# Minibinder design against heat shock protein 70

The target is heat shock protein 70, possibly only one domain of it: MTKTSKSPAIGIDLGTTYSCVGVFQHGKVEIIANDQGNRTTPSYVAFTDTERLVGDPAKNQAALNPSNTVFDAKRLIGRKFNDPTVQSDMKHWPFKVAQVDGRPKIKAEYKGEQRMFAPEEISSMVLTKMKETAEAYLGQSVREAVITVPAYFNDAQ

The starting design is a minibinder of 67 residues: GIYYIVRFEGEEVVVLGRIQVEFPDPNLTQEEVALKVEEKAVELLRKIGYKEDEIPRFIAALRRLNQ

Here is the predicted structure of the unmutated complex.
């Protein structure tokens, strides 16, 4: 049984607040709407006592679950916990950020347990949601992507 | 800006490489910056080991992001 490895690569704009996915087909850019019909998806992940929510569902319940609804994770990627920018940002977030080996980790309660997530793990959940959005539109698996971080939100690497 | 080329492997996102364009000349057009990004992407993809006929689909994805 042969599996194709020639699926299209997708483009994901990983914004701090919103993400967008598209594909280049037939000489044109096609921006792909998510399962709510929106062309942008909140860069949000929420953890509840029963499930993990990503995108619109996560943002929609943020007011009722502020300490376990994670956003702005992109701002933490590649930074040390003691970075003055990280310390300043932490003052404005309703979720907790802790130090593990000098690196910031996001603390949340998931299925009744306290969990620690690397910022990269949170962003990976958003990226996976964007991949799934593109797969639904294309009707086929997507294995590769190009991710942009807009110049306005450049993070240290 | 910064661009990442990634592969989705199950539930993991694997970073294959990173492209960063040097601090842009303020006189460069958006199209000129995009061409520089595409050049760097081709170089990176070749270094990773992608064949020449595999590269255009990544360039197509980049063009979507630069529009």
């Amino acid at each position: 049984m042969t599996k194709t490895s020639k699926s299209p690569a997708i483009g994901i704009d990983l914004g701090t607040t919103y993400s967008c996915v598209g594909v280049f087909q037939h000489g044109k850019v096609e921006i792909i709407a998510n399962d709510q019909g929106n062309r942008t998806t909140p860069s949000y992940v929420a953890f509840t006592d029963t499930e993990r929510l990503v995108g619109d569902p996560a943002k929609n319940q943020a007011a009722l679950n502020p300490s376990n609804t994670v956003f702005d994770a992109k701002r933490l990627i590649g930074r040390k916990f003691n970075d003055p920018t990280v310390q300043s940002d932490m003052k404005h977030w309703p979720f907790k950020v802790a130090q593990v080996d000098g690196r910031p980790k996001i603390k949340a309660e998931y299925k009744g347990e306290q969990r620690m997530f690397a910022p990269e793990e949170i962003s990976s959940m958003v990226l996976t949601k964007m991949k799934e959005t593109a797969e639904a539109y294309l009707g086929q698996s997507v294995r590769e992507a190009v991710i942009t971080v807009p110049a306005y939100f450049n993070d240290a690497q | 800006g910064i661009y990442y080329i990634v592969r989705f492997e199950g539930e993991e996102v694997v970073v294959l490489g990173r492209i960063q364009v040097e601090f842009p000349d303020p006189n460069l057009t958006q199209e000129e910056v995009a061409l520089k990004v595409e050049e760097k992407a081709v170089e990176l993809l070749r270094k990773i080991g992608y064949k020449e006929d595999e590269i255009p689909r990544f360039i197509a994805a980049l063009r979507r992001l630069n529009q």

Every structure and every effect on binding described here is computed, and none is measured.

Step 1. Leu65Tyr, in the binder's second helix, is predicted to leave the stability of the complex about the same. Leucine lies against target Gly11, Ile12, Asp13, Val146 and Thr148, whereas the larger tyrosine keeps only Thr148. Binder Tyr50 gains packing with target Glu144, and binder Phe8 loses it with target Arg143. The contacts do not explain why the change costs so little. The starting design remains the running best.

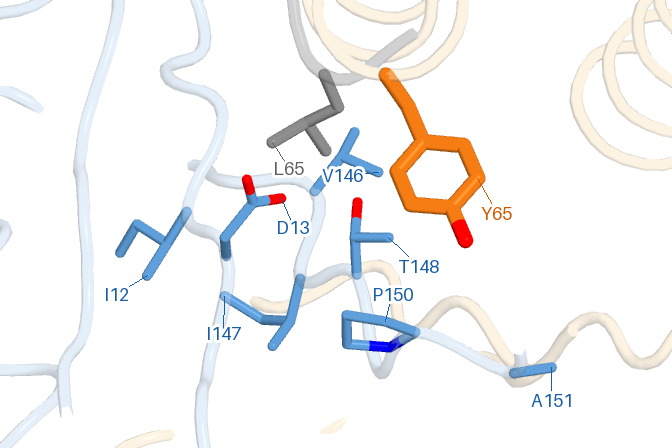
Leu65Tyr near target Ile12, Asp13, Val146 and Thr148, with the old side chain in gray, the new one in orange and target residues in blue. In every panel, a dashed line is a polar contact in that particular model; the discussion ignores those that don't recur across predictions.

Step 2. Ala60Tyr has no clear effect on predicted stability. Both side chains at this second-helix position touch target Phe24, so the added ring finds no new partner, while binder Arg7 loses contact with target Glu144. There appears to be room for a large residue here, but little reward. Ala60 stays.

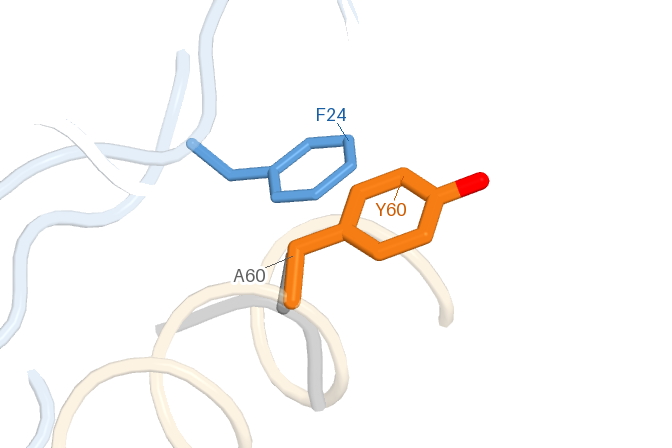
Ala60Tyr beside target Phe24.

Step 3. With Arg18Lys, the complex is predicted to be about as stable as before. Arginine, on the binder's second strand, only grazes target Gln157, and lysine has no lasting contact with the target. Exchanging positive side chains at the fringe of the interface seems to matter little, and the replacement is not kept.

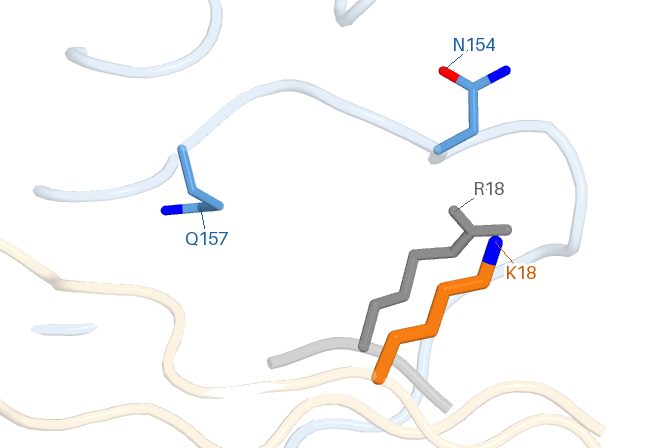
Arg18Lys with target Asn154 and Gln157.

Step 4. Phe8Asp is predicted to destabilize the complex severely. Phenylalanine, on the binder's first strand, rests against target Leu127, Lys131, Arg143 and Ala145, and its backbone hydrogen-bonds to that of Arg143. The aspartate variant cannot be placed on the target with confidence, so its contacts are unknown. A short, charged side chain probably cannot cover the nonpolar surface that the ring does. Phe8 is retained.

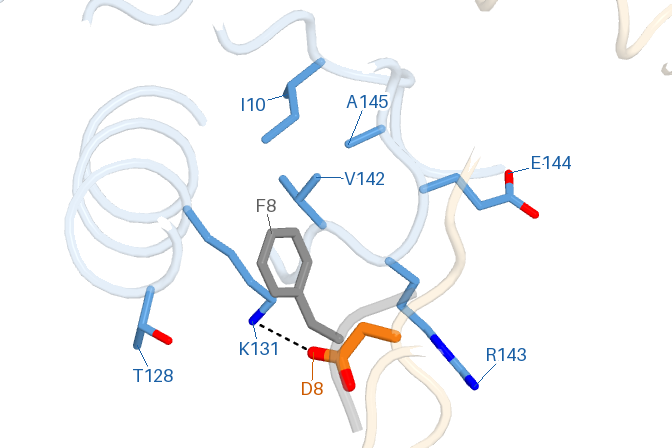
Phe8Asp among target Lys131, Val142, Arg143, Glu144 and Ala145.

Step 5. Arg7Tyr + Glu11Arg is predicted to destabilize the complex. On the first strand, tyrosine keeps the contact of Arg7 with target Glu144 and adds target Arg143, but has no positive charge to complement the glutamate. In the following loop, Glu11 only brushes target Thr128, whereas Arg11 comes near the like charge of target Arg52. Either change in charge could be responsible, and both replacements are dropped.

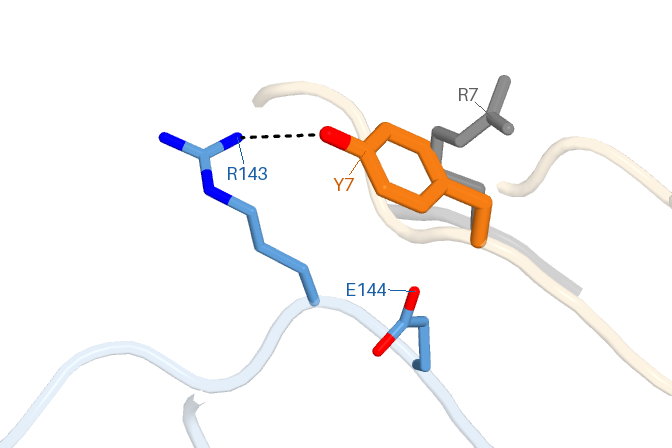
Arg7Tyr beside target Arg143 and Glu144.

Step 6. Arg64Phe is predicted to stabilize the complex. In the second helix, arginine contacts target Gly11, Gly22 and Val29; phenylalanine keeps these and also reaches target Val21 and Ile31. Glycines have no side chain and leave the face of a sheet open, so a flat ring can settle there with aliphatic residues alongside. This nonpolar patch probably suits a ring better than a flexible, charged chain. The variant becomes the running best.

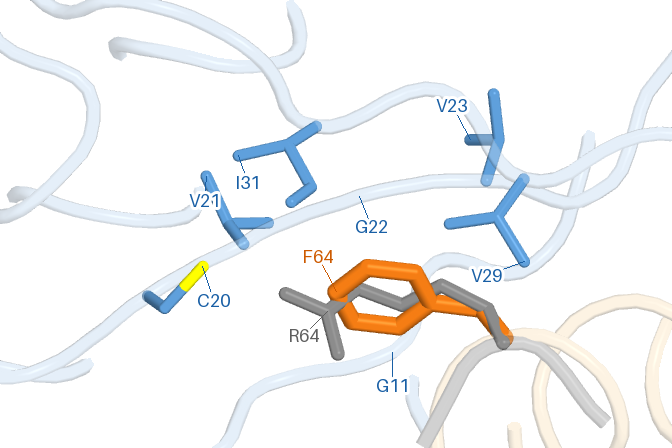
Arg64Phe with target Gly11, Val21, Gly22, Val29 and Ile31.

Step 7. Tyr4Phe + Arg18His makes little difference to predicted stability. Binder residue 4, on the first strand, keeps its backbone hydrogen bond to target Ile147 and its contact with target Val149, and as phenylalanine it also leans on Ile147. Neither side chain at binder position 18 engages the target consistently. The tyrosine hydroxyl looks dispensable, but the running best is unchanged.

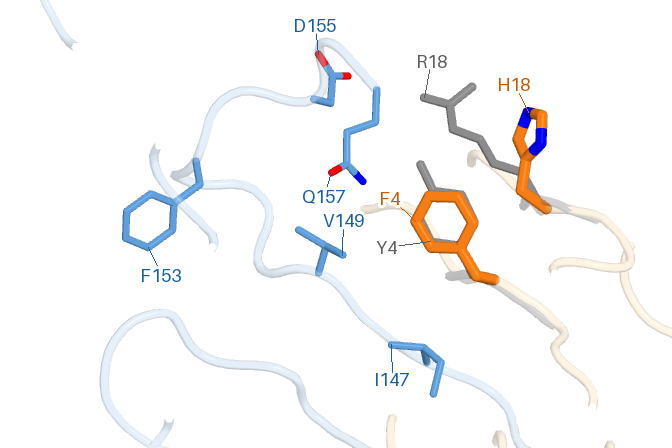
Tyr4Phe + Arg18His with target Ile147, Val149, Phe153 and Gln157.

Step 8. The replacement Leu65Pro is predicted to destabilize the complex. Of leucine's target partners, only Thr148 remains, although binder Phe64 gains target Ile12 and Asp13, and binder Arg7 forms a salt bridge with target Glu144. Tyrosine lost the same contacts in step 1 without a clear penalty, so their loss is an incomplete explanation. Proline also lacks the backbone NH used in helical hydrogen bonds and may disturb the end of the helix. Leu65 stays.

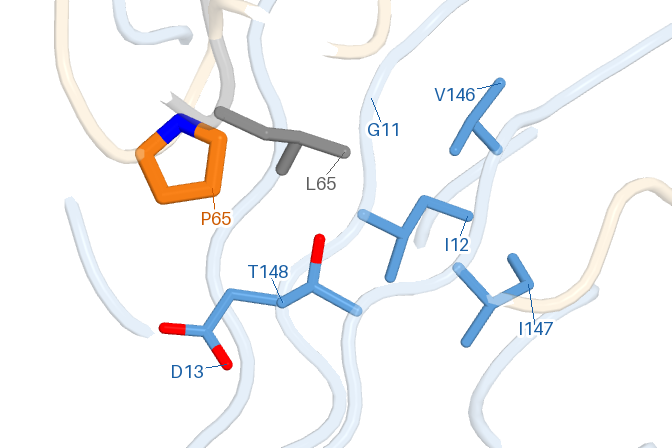
Leu65Pro near target Gly11, Ile12, Asp13, Val146 and Thr148.

Step 9. For Phe8Asn + Leu62Trp, the prediction is a strongly destabilized complex. Phe8 had covered target Leu127, Lys131 and Ala145, and Leu62, in the second helix, had touched target Val146. No reliable binding arrangement emerges for the variant. Losing the ring would fit step 4, but a bulky tryptophan could also crowd the interface, and the effects cannot be separated. Neither is carried forward.

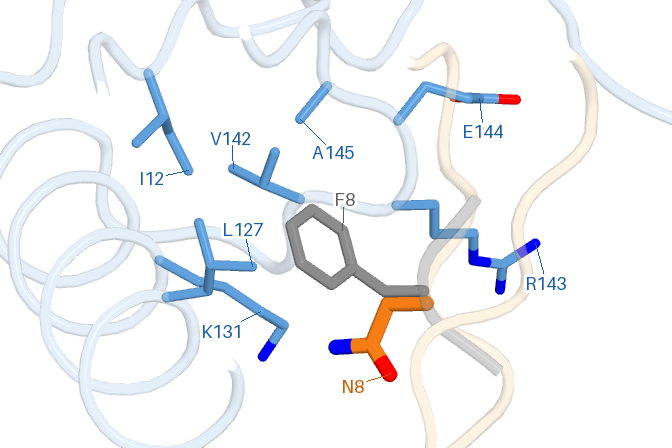
Phe8Asn among target Leu127, Lys131, Arg143 and Ala145.

Step 10. Gln67Asn is predicted neither to stabilize nor to destabilize the complex appreciably. The binder's last residue touches target Val29 with either amide side chain, so shortening it by a methylene group leaves the contact intact. The running best keeps Gln67.

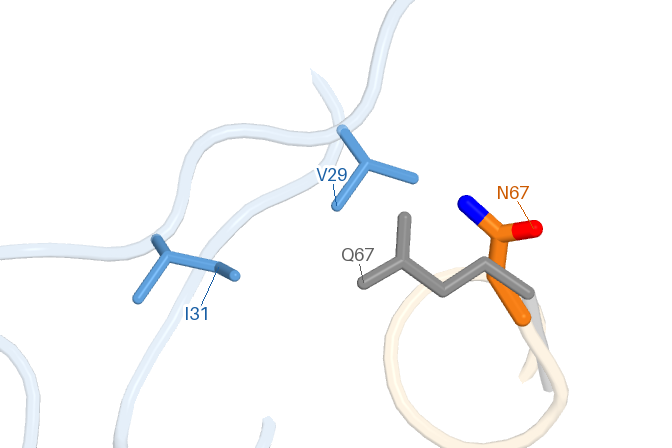
Gln67Asn near target Val29 and Ile31.

Step 11. Predicted stability holds about level with Phe64Tyr. Tyrosine covers the same target residues as phenylalanine: Gly11, Val21, Gly22, Val29 and Ile31. This suggests that the aromatic ring supplies the benefit, with the hydroxyl tolerated but adding nothing evident. Phe64 remains.

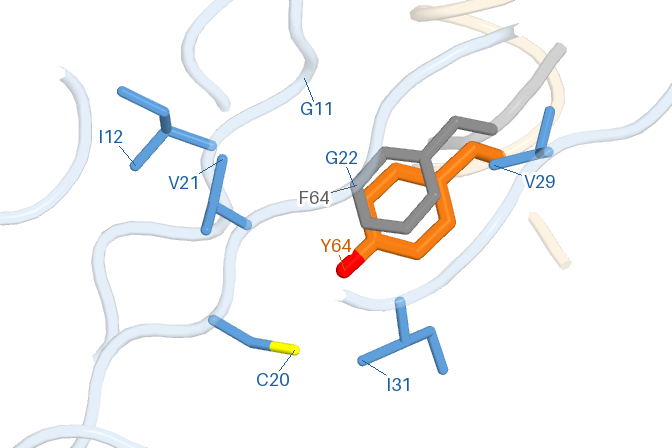
Phe64Tyr over target Gly11, Val21, Gly22, Val29 and Ile31.

Step 12. Glu11Asp leaves the modelled complex about as stable as the running best. In this binder loop, glutamate makes only glancing contact with target Ser124, and the shorter aspartate has no regular partner. The negative charge is preserved and there is little contact to lose. The replacement is set aside.

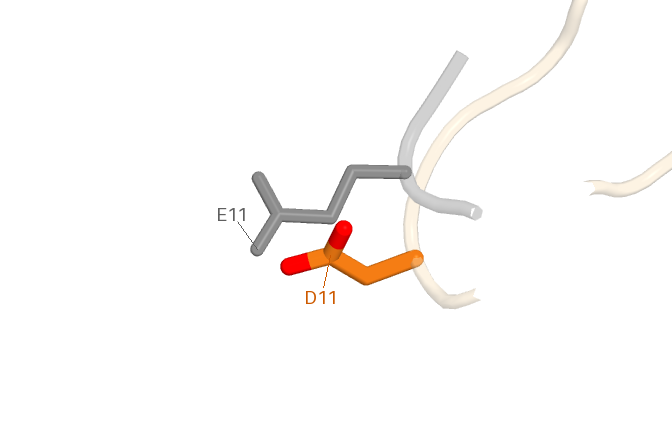
Glu11Asp, with no target residue close enough to be drawn.

Step 13. Phe8Glu is predicted to destabilize the complex greatly. Glutamate keeps the backbone hydrogen bond to target Arg143, lies against that residue and forms a salt bridge with target Lys131. However, it gives up the ring's packing with target Leu127, Lys131 and Ala145, and approaches the like charge of target Glu135. Binder Val13 also loses target Leu127, while binder Ile2 gains a backbone hydrogen bond to target Thr148. As with the other polar residues at position 8, lost nonpolar coverage is the likely problem, and a salt bridge does not compensate. Phe8 stays.

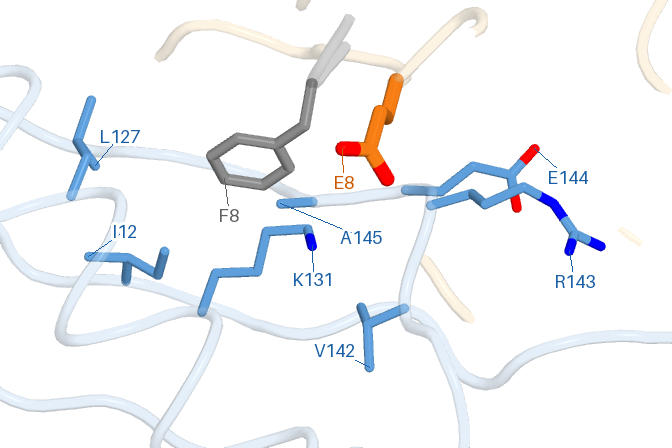
Phe8Glu with target Leu127, Lys131, Arg143 and Ala145.

Step 14. Leu65Met is predicted to destabilize the complex. Methionine still meets target Gly11, Ile12, Asp13 and Thr148, but no longer Val146. Its flexible, unbranched chain may fit less snugly than leucine. Tyrosine also lost Val146 without a clear cost, though in a design that still had Arg64, so that contact alone does not account for the result. Leucine is kept.

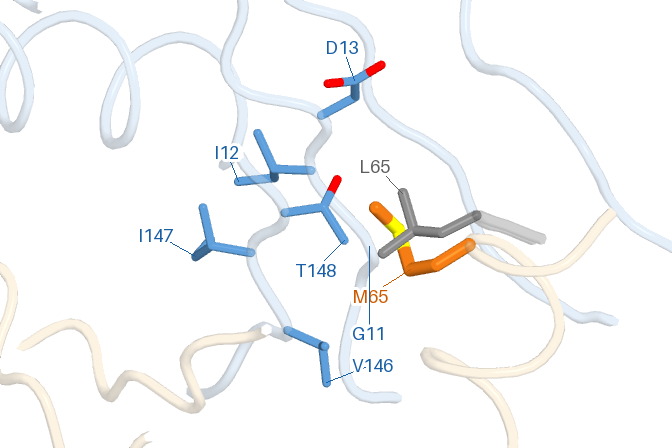
Leu65Met near target Gly11, Ile12, Asp13, Val146 and Thr148.

Step 15. Together, Arg63Thr + Leu65Ala are predicted to destabilize the complex. In the second helix, Thr63 touches target Phe24, where arginine had no stable contact. Ala65 gives up all of leucine's packing and makes only a backbone hydrogen bond to target Thr148. Binder Phe64 gains target Ile12 and Cys20, binder Arg57 gains target Lys6, and binder Leu62 loses target Val146. The small alanine may leave a gap, but neither replacement is tested alone. Both are discarded.

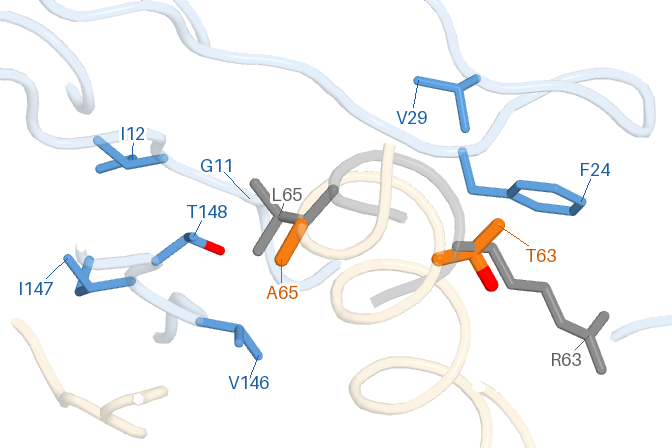
Arg63Thr + Leu65Ala with target Ile12, Phe24, Val146 and Thr148.

Step 16. Leu65Glu is also predicted to destabilize the complex. Glutamate stays against target Gly11, Ile12, Val146 and Thr148, and hydrogen-bonds to Thr148 and the backbone of Ile12. It also brings a negative charge close to target Asp13. Repulsion and the cost of partly burying a carboxylate plausibly outweigh the new bonds. The running best retains Leu65.

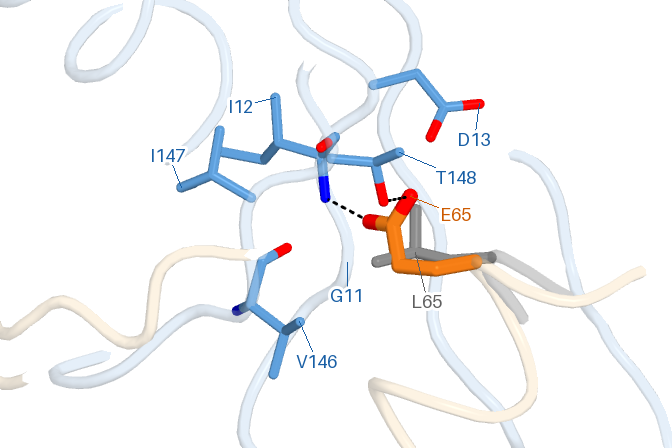
Leu65Glu near target Ile12, Asp13, Val146 and Thr148.

Step 17. Arg57Ile + Phe64Arg is predicted to destabilize the complex by a wide margin. In the second helix, Arg57 had made a salt bridge with target Glu144 and a hydrogen bond to the backbone of target Ser7; isoleucine can make neither and touches target Ala9 instead. Arg64 keeps target Val29 and Ile31 but loses Gly11, Val21 and Gly22, and binder Leu62 parts from target Val146. Reversing step 6 is expected to cost stability, and the lost polar bonds may add to that cost. Neither replacement is adopted.

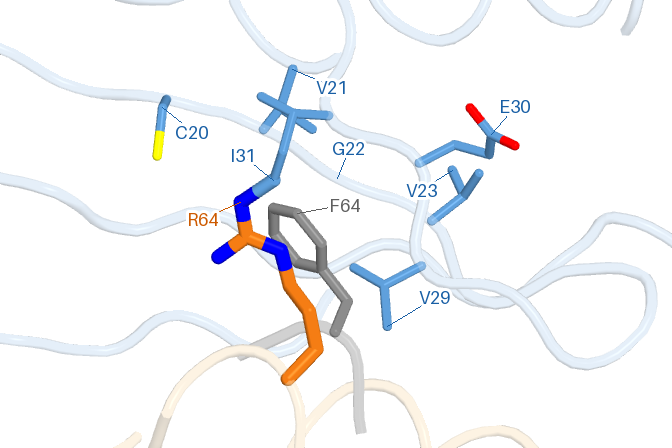
Phe64Arg with target Val21, Gly22, Val29 and Ile31.

Step 18. Leu44Val + Asn66Leu is predicted to stabilize the complex. Neither position 44, in the first helix, nor position 66, in the second, holds a contact with the target before or after. Elsewhere, binder Ile5 gains target Val146 and binder Leu65 gains target Ile147, while binder Ile2 loses its backbone hydrogen bond to target Val149 and binder Leu62 loses Val146. The contacts offer no clear explanation. An indirect effect is possible, for instance because leucine favors a helix more than asparagine does, but neither replacement can be credited alone. Both enter the running best.

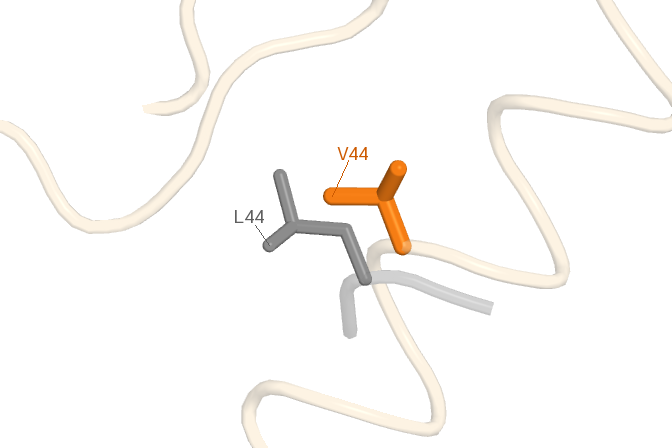
Leu44Val, with no target residue close enough to be drawn.

Step 19. Ile2Pro is predicted to stabilize the complex. In the loop before the binder's first strand, both residues only skim target Ile147, Thr148 and Val149, but with proline present, binder Tyr4 gains packing against Ile147. Proline restricts the backbone and may help position the start of the strand, although the contacts do not establish this. The variant becomes the running best.

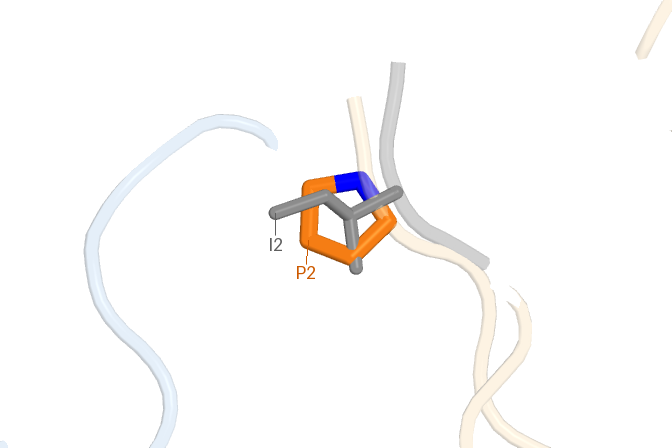
Ile2Pro, with no target residue close enough to be drawn.

The best design overall carries Ile2Pro + Leu44Val + Arg64Phe + Asn66Leu. Its interface is modelled with confidence, and its complex is predicted to be far more stable than that of the starting design.

Its sequence is: GPYYIVRFEGEEVVVLGRIQVEFPDPNLTQEEVALKVEEKAVEVLRKIGYKEDEIPRFIAALRFLLQ

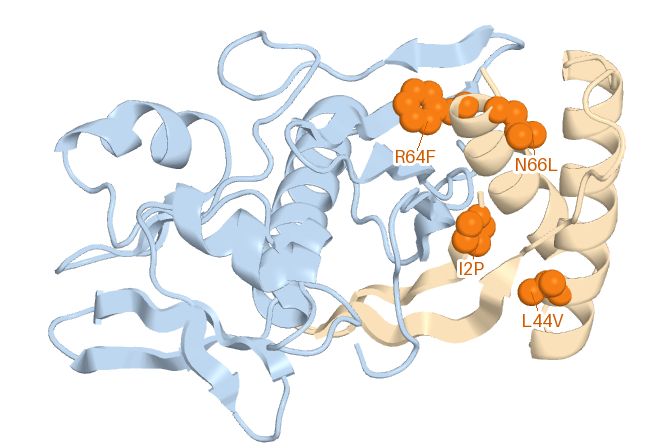
The whole final complex, with the target in pale blue, the binder in pale orange and side chains that differ from the start as orange spheres.

For this target, the predictions favor a binder that pairs a strand with the target's sheet and lays a helix across its face. Binder Tyr4, Val6 and Phe8 make backbone hydrogen bonds to target Ile147, Ala145 and Arg143, respectively. Position 8 is best served by a large nonpolar side chain over target Leu127, Lys131 and Ala145, with binder Val13 also covering Leu127. Position 4 appears to accept either tyrosine or phenylalanine.

On the helix, the predictions favor phenylalanine or tyrosine at binder position 64, over the patch from target Gly11, Val21, Gly22, Val29 and Ile31. Leucine is the preferred residue at binder position 65, between target Ile12 and Val146; only tyrosine matches it, and only in the starting design. Binder Arg57 and Tyr50 provide polar partners for target Glu144, though their individual worth is untested. Pro2 and the combination of Val44 and Leu66 are favored despite making little or no direct contact, while the replacements tried at binder positions 18, 60 and 67 change little.

The predictions argue against small polar or acidic residues at binder position 8, arginine at 64, and proline, methionine or glutamate at 65. They also suggest caution about placing like charges near target Asp13, Arg52 or Glu135, and about trading nonpolar packing for a new salt bridge or hydrogen bond.